Mutating a nanobody against a bacterial OB-fold domain-containing protein

The target is a bacterial OB-fold domain-containing protein: MAKESVLTTDQGGFDGPKENDTLNTVEDVMNAEWLTDGMTVTIIGHITVSLGNEQYTFADDTGSMTIKIGPYVWDEQKVTPKDKVQIVGKIAKNDSSSAVIADSLKILSK

The starting nanobody, numbered sequentially along the chain, is: QLQLVESGGGLVQAGGSLRLSCTASGRPFRWGWFRQGPGKEREFVALIFRRSGITYYADSVKGRFTISRDNAKNTLYLQMNSLKSEDTAVYYCAAQVRNPVTRRSETYWGKGTRVTVSS

The predicted pose of the binder on its target:
Amino acid sequence: MAKESVLTTDQGGFDGPKENDTLNTVEDVMNAEWLTDGMTVTIIGHITVSLGNEQYTFADDTGSMTIKIGPYVWDEQKVTPKDKVQIVGKIAKNDSSSAVIADSLKILSK
Amino acid sequence: QLQLVESGGGLVQAGGSLRLSCTASGRPFRWGWFRQGPGKEREFVALIFRRSGITYYADSVKGRFTISRDNAKNTLYLQMNSLKSEDTAVYYCAAQVRNPVTRRSETYWGKGTRVTVSS
Repeated sequence: MAKESVLTTDQGGFDGPKENDTLNTVEDVMNAEWLTDGMTVTIIGHITVSLGNEQYTFADDTGSMTIKIGPYVWDEQKVTPKDKVQIVGKIAKNDSSSAVIADSLKILSK
Repeated sequence: QLQLVESGGGLVQAGGSLRLSCTASGRPFRWGWFRQGPGKEREFVALIFRRSGITYYADSVKGRFTISRDNAKNTLYLQMNSLKSEDTAVYYCAAQVRNPVTRRSETYWGKGTRVTVSS
């Protein structure tokens, strides 16, 4: 197998995300039979209300849930409820107050 | 409708191995194995995403069980090694299909295949 030709031609020219296997809706997260504690999920929606204790309401077209966003995850980004965000985080089945613990946050549109 | 047909269950001695198979009539975005032991609730065992191949395992089976799939054959596998009596259960293949327009997911279940591990 030629090193250069495999690296340059393998499996087409698209070097971006394929089918978004980790993308879940709020409904998917709240229906947790399939989701194991600590499973990585990607959610897209809006952060609408601050609940204290690093907790927030997160909403998409399918519903709302409580998530935990630590100070370093904000990364000094200023986010309002009008901003659409992408959050990558982990399912928190053992957390009685939060469905997802955020690992990163990205503003998709303002 | 997605149909799932499991095979490979049976009786095996502790320390032994079995390989379960599940053939699907369609293309799930993720699928995996659950099990229900005597007098217990159904519990997660392992899953694999069809396209990416990303896997997750229950802690109780890590290092002993390996999930894999053959996308060309629409077949899911569970290689079970170092079997213990606590692995005795009915094993269910399960799959999720996501509607790309509505983003809703539907879960389909096989009928199950019985694994008995004798001591």

Every structure and every effect on binding here comes from computation, not experiment.

The first mutant combines Y56W, by the nanobody's CDR2, with A94Y, at the base of CDR3. The starting design, our first reference, has no reliable pose, so neither old residue has contacts to assign. The pair comes out as a predicted loss. The mutant cannot be placed reliably either, which leaves the loss unexplained.

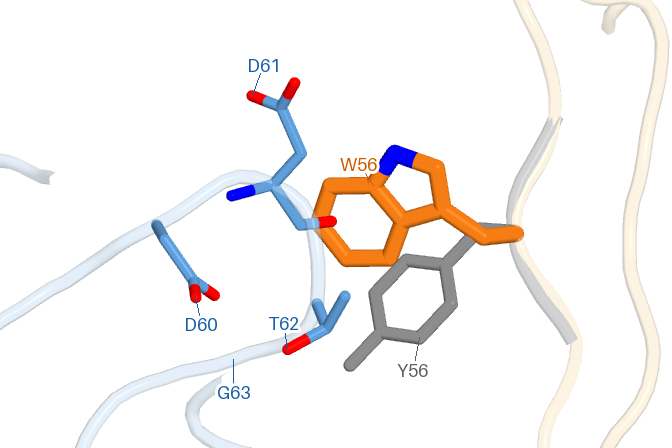
Y56W near target Asp60, Asp61 and Thr62, with the old binder laid onto the new pose, the old side chain gray, the new one orange and target residues blue. These views use one predicted model apiece and draw its polar contacts as dashes; the text counts only contacts that most of the models share.

Next come S52N in CDR2 and A95L at the base of CDR3, again with no known partners. The computed verdict is essentially unchanged binding. The pose remains uncertain, and the starting design stays as the reference.

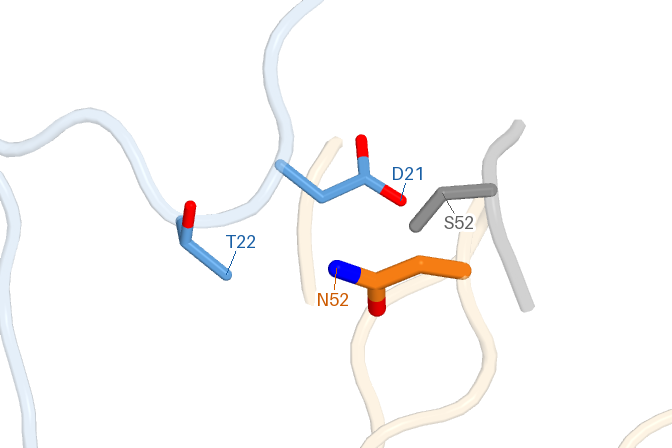
S52N beside target Asp21 and Thr22.

R51E reverses the charge of a CDR2 arginine that has no assignable contacts. Its predicted effect is to strengthen binding, and it becomes the reference. A defined pose now emerges, with Glu51 resting against target Asp21 and hydrogen bonding to it through its own backbone. That bond needs no particular side chain, so the contacts do not fully explain why glutamate helps.

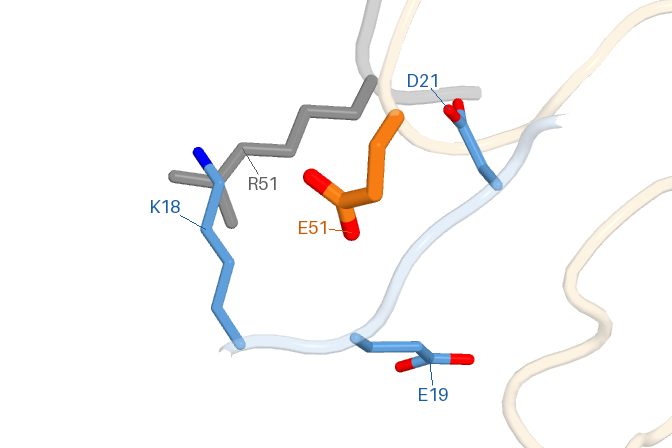
R51E with target Lys18, Glu19 and Asp21.

R27I and G32L alter CDR1 and its flank, where Arg27 forms a salt bridge with target Glu19 and Gly32 grazes target Trp34. This mutant is predicted to be a far worse binder than the reference. It no longer settles into a clear pose. Isoleucine cannot keep the salt bridge and leucine may crowd the tryptophan, but the pair does not separate those effects.

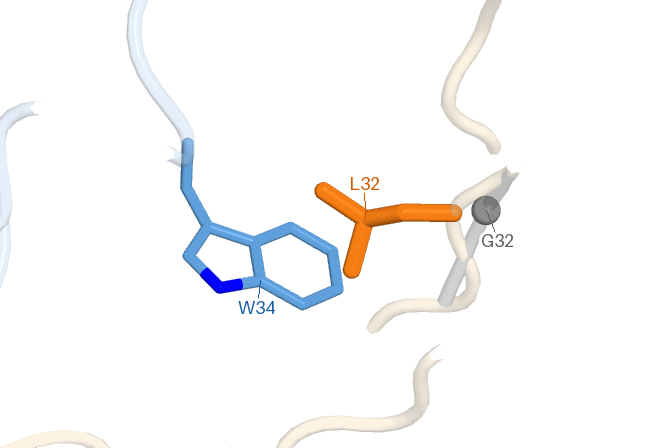
G32L beside target Trp34, with the mutant laid onto the reference pose.

R98T shortens a CDR3 arginine that hydrogen bonds to target Asn24 and pairs with Asp28 on a target helix. Of the two designs, the better predicted binder is the reference, by a wide margin. The mutant's placement is uncertain, probably because threonine has neither the reach nor the charge to hold those partners.

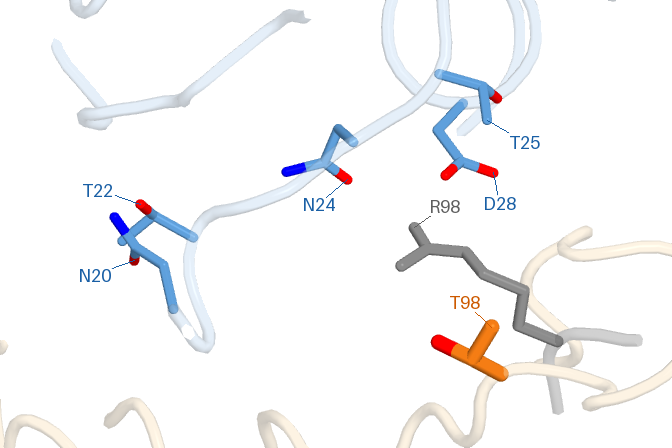
R98T with target Asn24, Thr25 and Asp28.

F49Y and R104N change two separate contacts. Binder Phe49 lies against the target loop at Asp21, Thr22 and Leu23, while Arg104 in CDR3 touches target Glu27 and Thr62 and hydrogen bonds to the backbone of Asp61 and Thr62. The prediction comes back about neutral, so the reference stays. Tyr49 keeps only Asp21 and Asn104 only Glu27, and it is not evident why the thinner contact is tolerated.

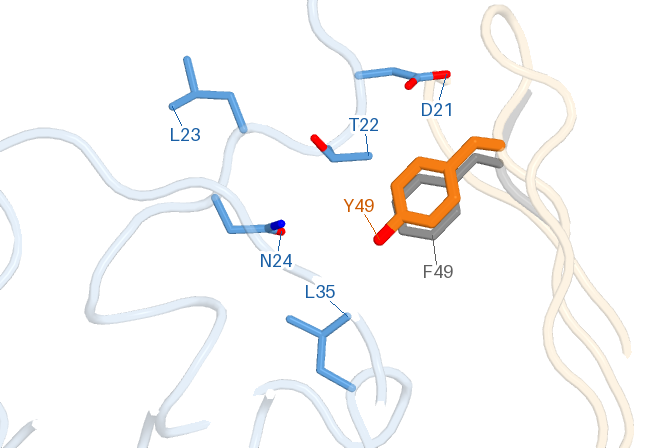
F49Y with target Asp21, Thr22 and Leu23.

R30F in CDR1 and A94L both replace residues that lean on target Trp34. The computed verdict is sharply reduced binding. No dependable pose survives. Hydrophobic side chains often suit a tryptophan, but these may be the wrong shape for the space, or the arginine's polar end may be missed.

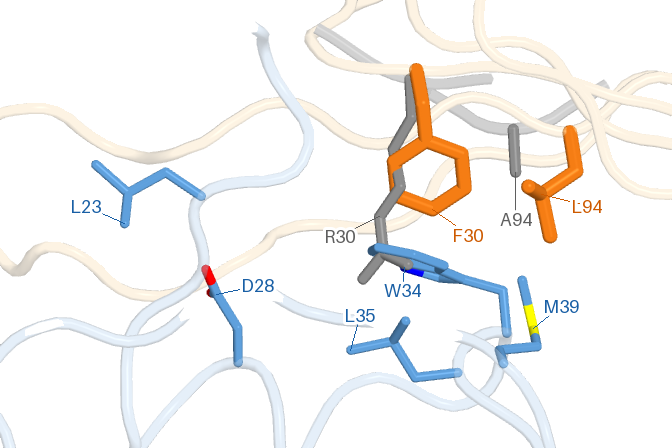
R30F and A94L with target Leu23, Asp28 and Trp34.

F29N puts a small amide in place of a CDR1 ring that rests on target Asp21. Its expected effect is to weaken binding. The pose becomes ambiguous, suggesting that the broad face of phenylalanine helps seat CDR1 against this target loop.

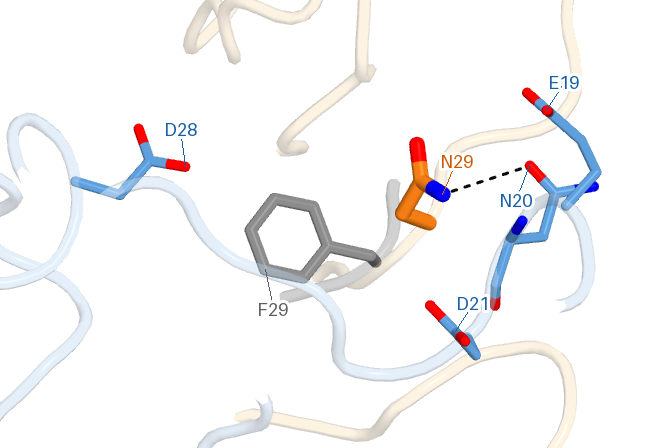
F29N with target Glu19, Asn20 and Asp21.

G32L now appears alone, at the glycine that just brushes target Trp34. The mutant is modelled as a far worse binder than the reference. It has no settled pose, so this mutation is damaging even without R27I. Most likely there is little room for a side chain beside the tryptophan.

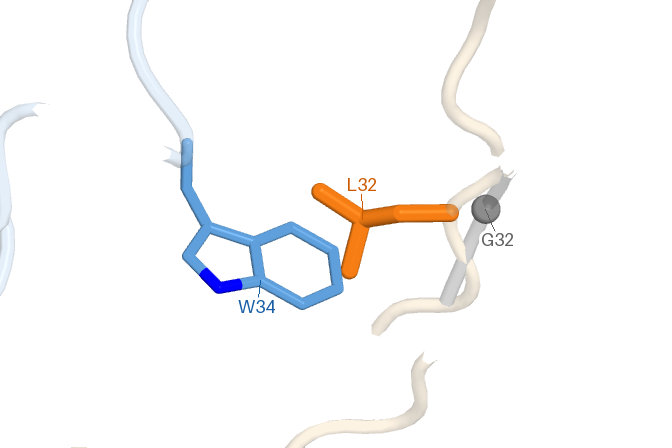
G32L and target Trp34, with the mutant superposed on the reference pose.

R98H returns to the arginine that holds target Asn24 and Asp28. Between mutant and reference, the prediction strongly favors the reference. The pose is again undefined. Histidine is shorter than arginine and mostly uncharged at neutral pH, so both replacements point to a need for a long, positive side chain.

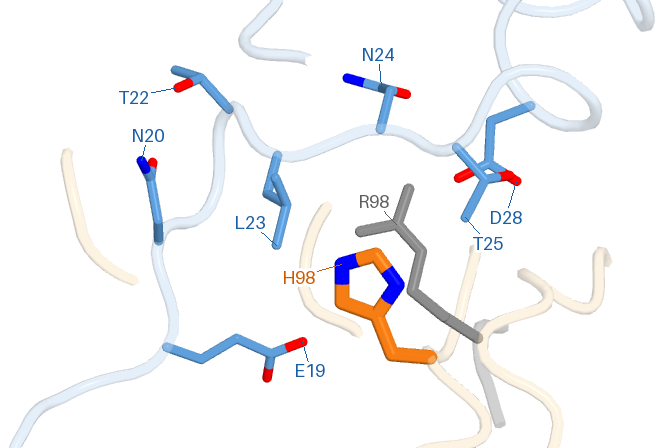
R98H with target Leu23, Asn24 and Asp28.

R50Y and Q96K replace a CDR2 arginine that only skims target Asp21 and a CDR3 glutamine lying against target Trp34. The pair registers as a large predicted gain and joins R51E in the reference. Lys96 keeps the tryptophan contact and adds a salt bridge to target Asp28, while the Tyr50 backbone hydrogen bonds to Asp21. Nearby, binder Arg30 leaves Trp34 to bond with the target backbone at Asp21 and Leu23, binder Phe29 reaches target Glu19, and Glu51 gives up its packing against Asp21. Lysine plausibly suits this spot, offering an aliphatic stem to the ring and a charged tip to the acid, though the credit belongs to the pair.

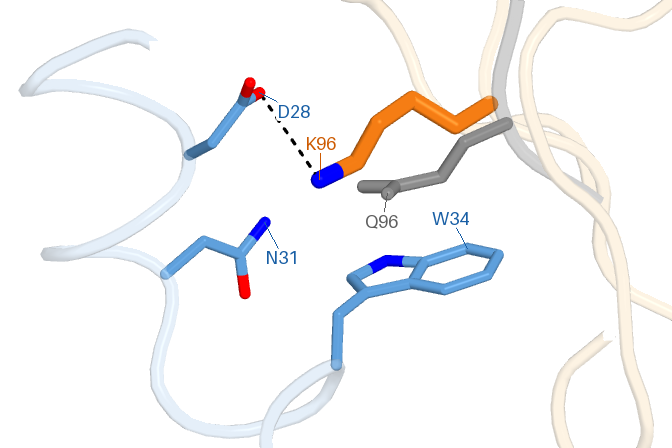
Q96K with target Asp28, Asn31 and Trp34.

F49E replaces the ring that now sits against target Asp21, Thr22 and Met39. The verdict is a steep fall in predicted binding. The mutant has no trustworthy pose. Glutamate presumably sacrifices nonpolar packing on the methionine while bringing a negative charge close to the aspartate.

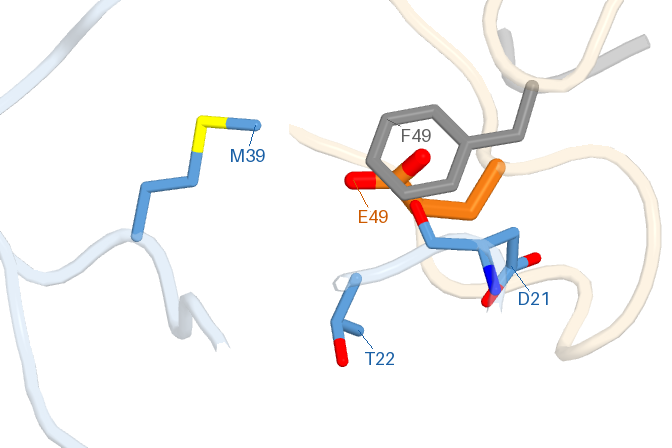
F49E with target Asp21, Thr22 and Met39.

R27I, this time alone, replaces the arginine paired with target Glu19. Its modelled effect is to weaken binding greatly. Ile27 finds no lasting partner, and a new hydrogen bond from binder Arg30 to target Asn24 does not compensate. The salt bridge looks like an important anchor for CDR1.

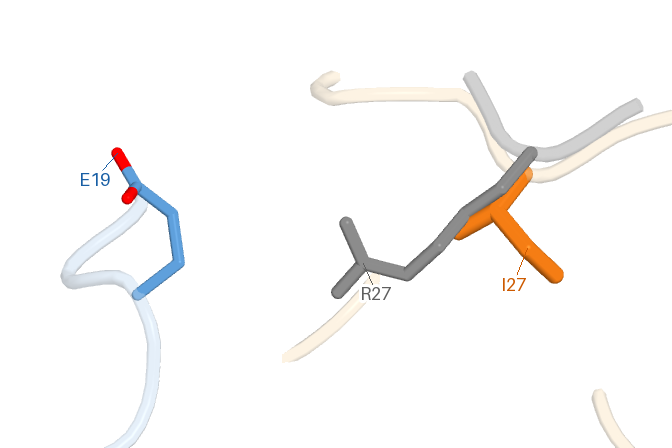
R27I beside target Glu19.

R30K and I54L are both conservative. Binder Arg30 hydrogen bonds to the target backbone at Asp21 and Leu23, and Ile54 in CDR2 makes glancing contact with target Thr22. The mutant is expected to be a much poorer binder than the reference. Its pose is unresolved. Lysine may be unable to span the backbone carbonyls as a forked guanidinium can, although I54L could also contribute.

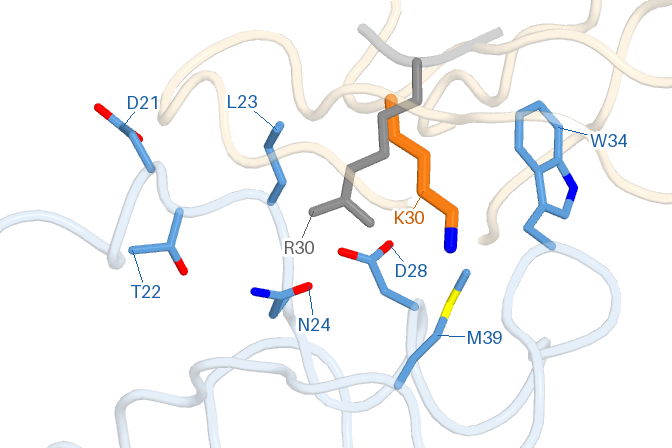
R30K with target Asp21, Thr22 and Leu23.

E106K and T107N are neighbors in CDR3, where Glu106 has no consistent target contact and Thr107 both touches and hydrogen bonds to target Trp34. Of the two designs, the better predicted binder is the mutant, and both mutations are carried forward. Asn107 stays against Trp34 and bonds to target Asn31, as does binder Lys96, which loses its salt bridge to Asp28. Binder Phe44 now meets Trp34, and Glu51 meets target Lys18. Lys106 has no steady partner but may suit the target's overall negative charge, so either mutation could be responsible.

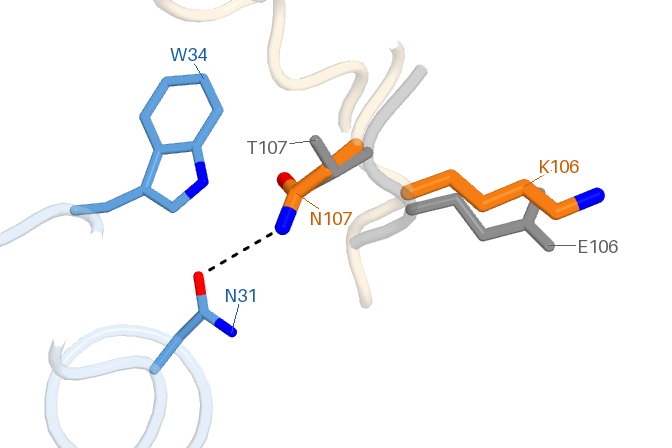
T107N and E106K with target Asn31 and Trp34.

F49M comes with the reversion N107T, changing the ring on target Asp21, Thr22 and Met39 and the asparagine on target Asn31 and Trp34. The result is a large predicted loss. Met49 touches only Asp21. Thr107 regains its bond to Trp34, binder Arg30 returns to that ring, and Lys96 swaps Asn31 for Asp28, while binder Phe44 and Trp109 lose target Trp34 and Glu33, respectively. Poorer packing at either site could account for the drop.

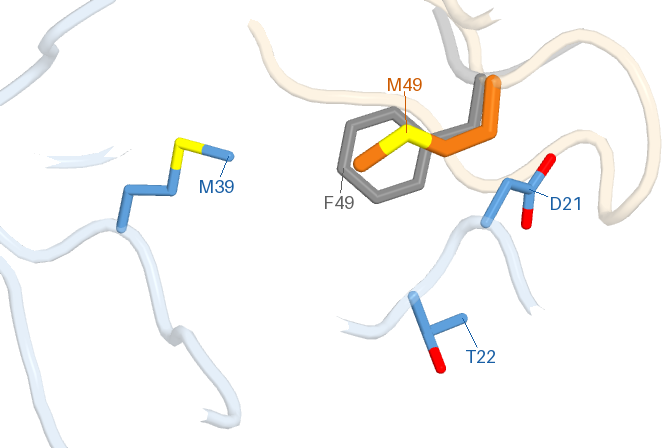
F49M with target Asp21, Thr22 and Met39.

F49N and R104Y replace that same ring and the arginine that forms a salt bridge with target Glu27 and bonds to the Thr62 backbone. The computed verdict is greatly reduced binding. Asn49 bonds to the target's Asp21 backbone but loses Thr22 and Met39, and Tyr104 keeps the packing and backbone bond without the salt bridge. Binder Arg30 trades its backbone bonds for target Asp28, and Phe44 shifts from target Trp34 to Met39. The missing ring, the missing charge and this rearrangement may all matter.

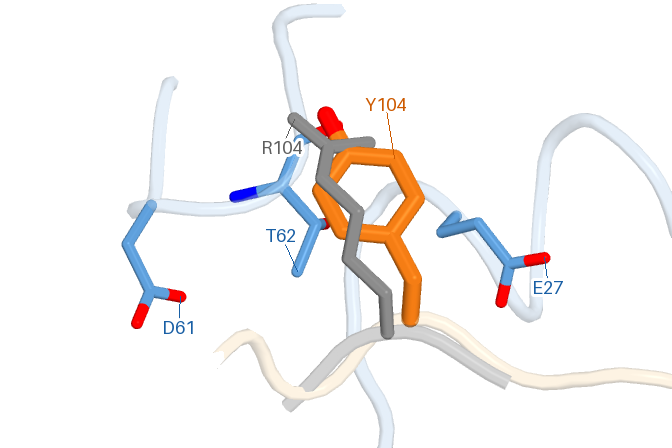
R104Y with target Glu27, Asp61 and Thr62.

The best design overall carries R50Y, R51E, Q96K, E106K and T107N, has a confidently modelled interface, and is predicted to bind far better than the start: QLQLVESGGGLVQAGGSLRLSCTASGRPFRWGWFRQGPGKEREFVALIFYESGITYYADSVKGRFTISRDNAKNTLYLQMNSLKSEDTAVYYCAAKVRNPVTRRSKNYWGKGTRVTVSS

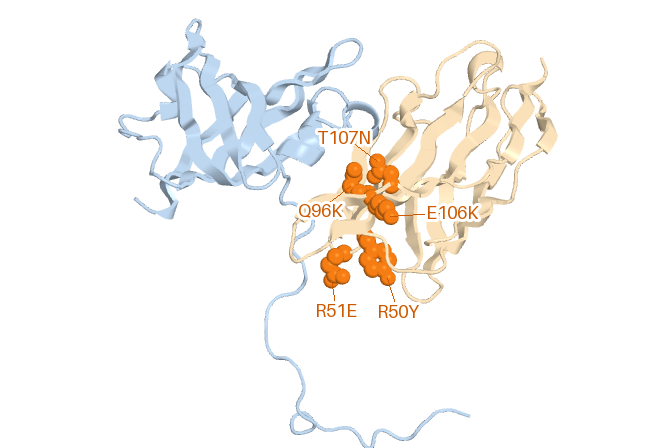
The final complex, with the target pale blue, the binder pale orange and side chains that differ from the start as orange spheres.

The predictions favor a binder that meets this target's acids with long, positive side chains. The clearest cases are binder Arg27 on target Glu19 and Arg98 on Asp28, where single replacements are very costly. Binder Arg42, Arg103 and Arg104 extend the pattern to target Glu33, the Asp60 and Asp61 pair, and Glu27, although Arg104 is dispensable in one double mutant. Positive charge is not preferred everywhere: binder position 51 does better with glutamate, which ends up paired with target Lys18.

Along the target loop around Asp21, the models favor aromatic rings at binder positions 29 and 49, probably arginine at 30 to hold the target backbone, and hydrogen bonds from the backbone of binder residues 50 to 52. Around target Trp34, they favor small residues at binder positions 32 and probably 94, packing from Phe34, Phe44 and Leu47, and Lys96 and Asn107 touching the ring while bonding to target Asn31. The changes to avoid are removing the arginines at 27 and 98, putting polar, nonaromatic residues at 29 or 49, and adding bulk in the tight space beside the target's tryptophan.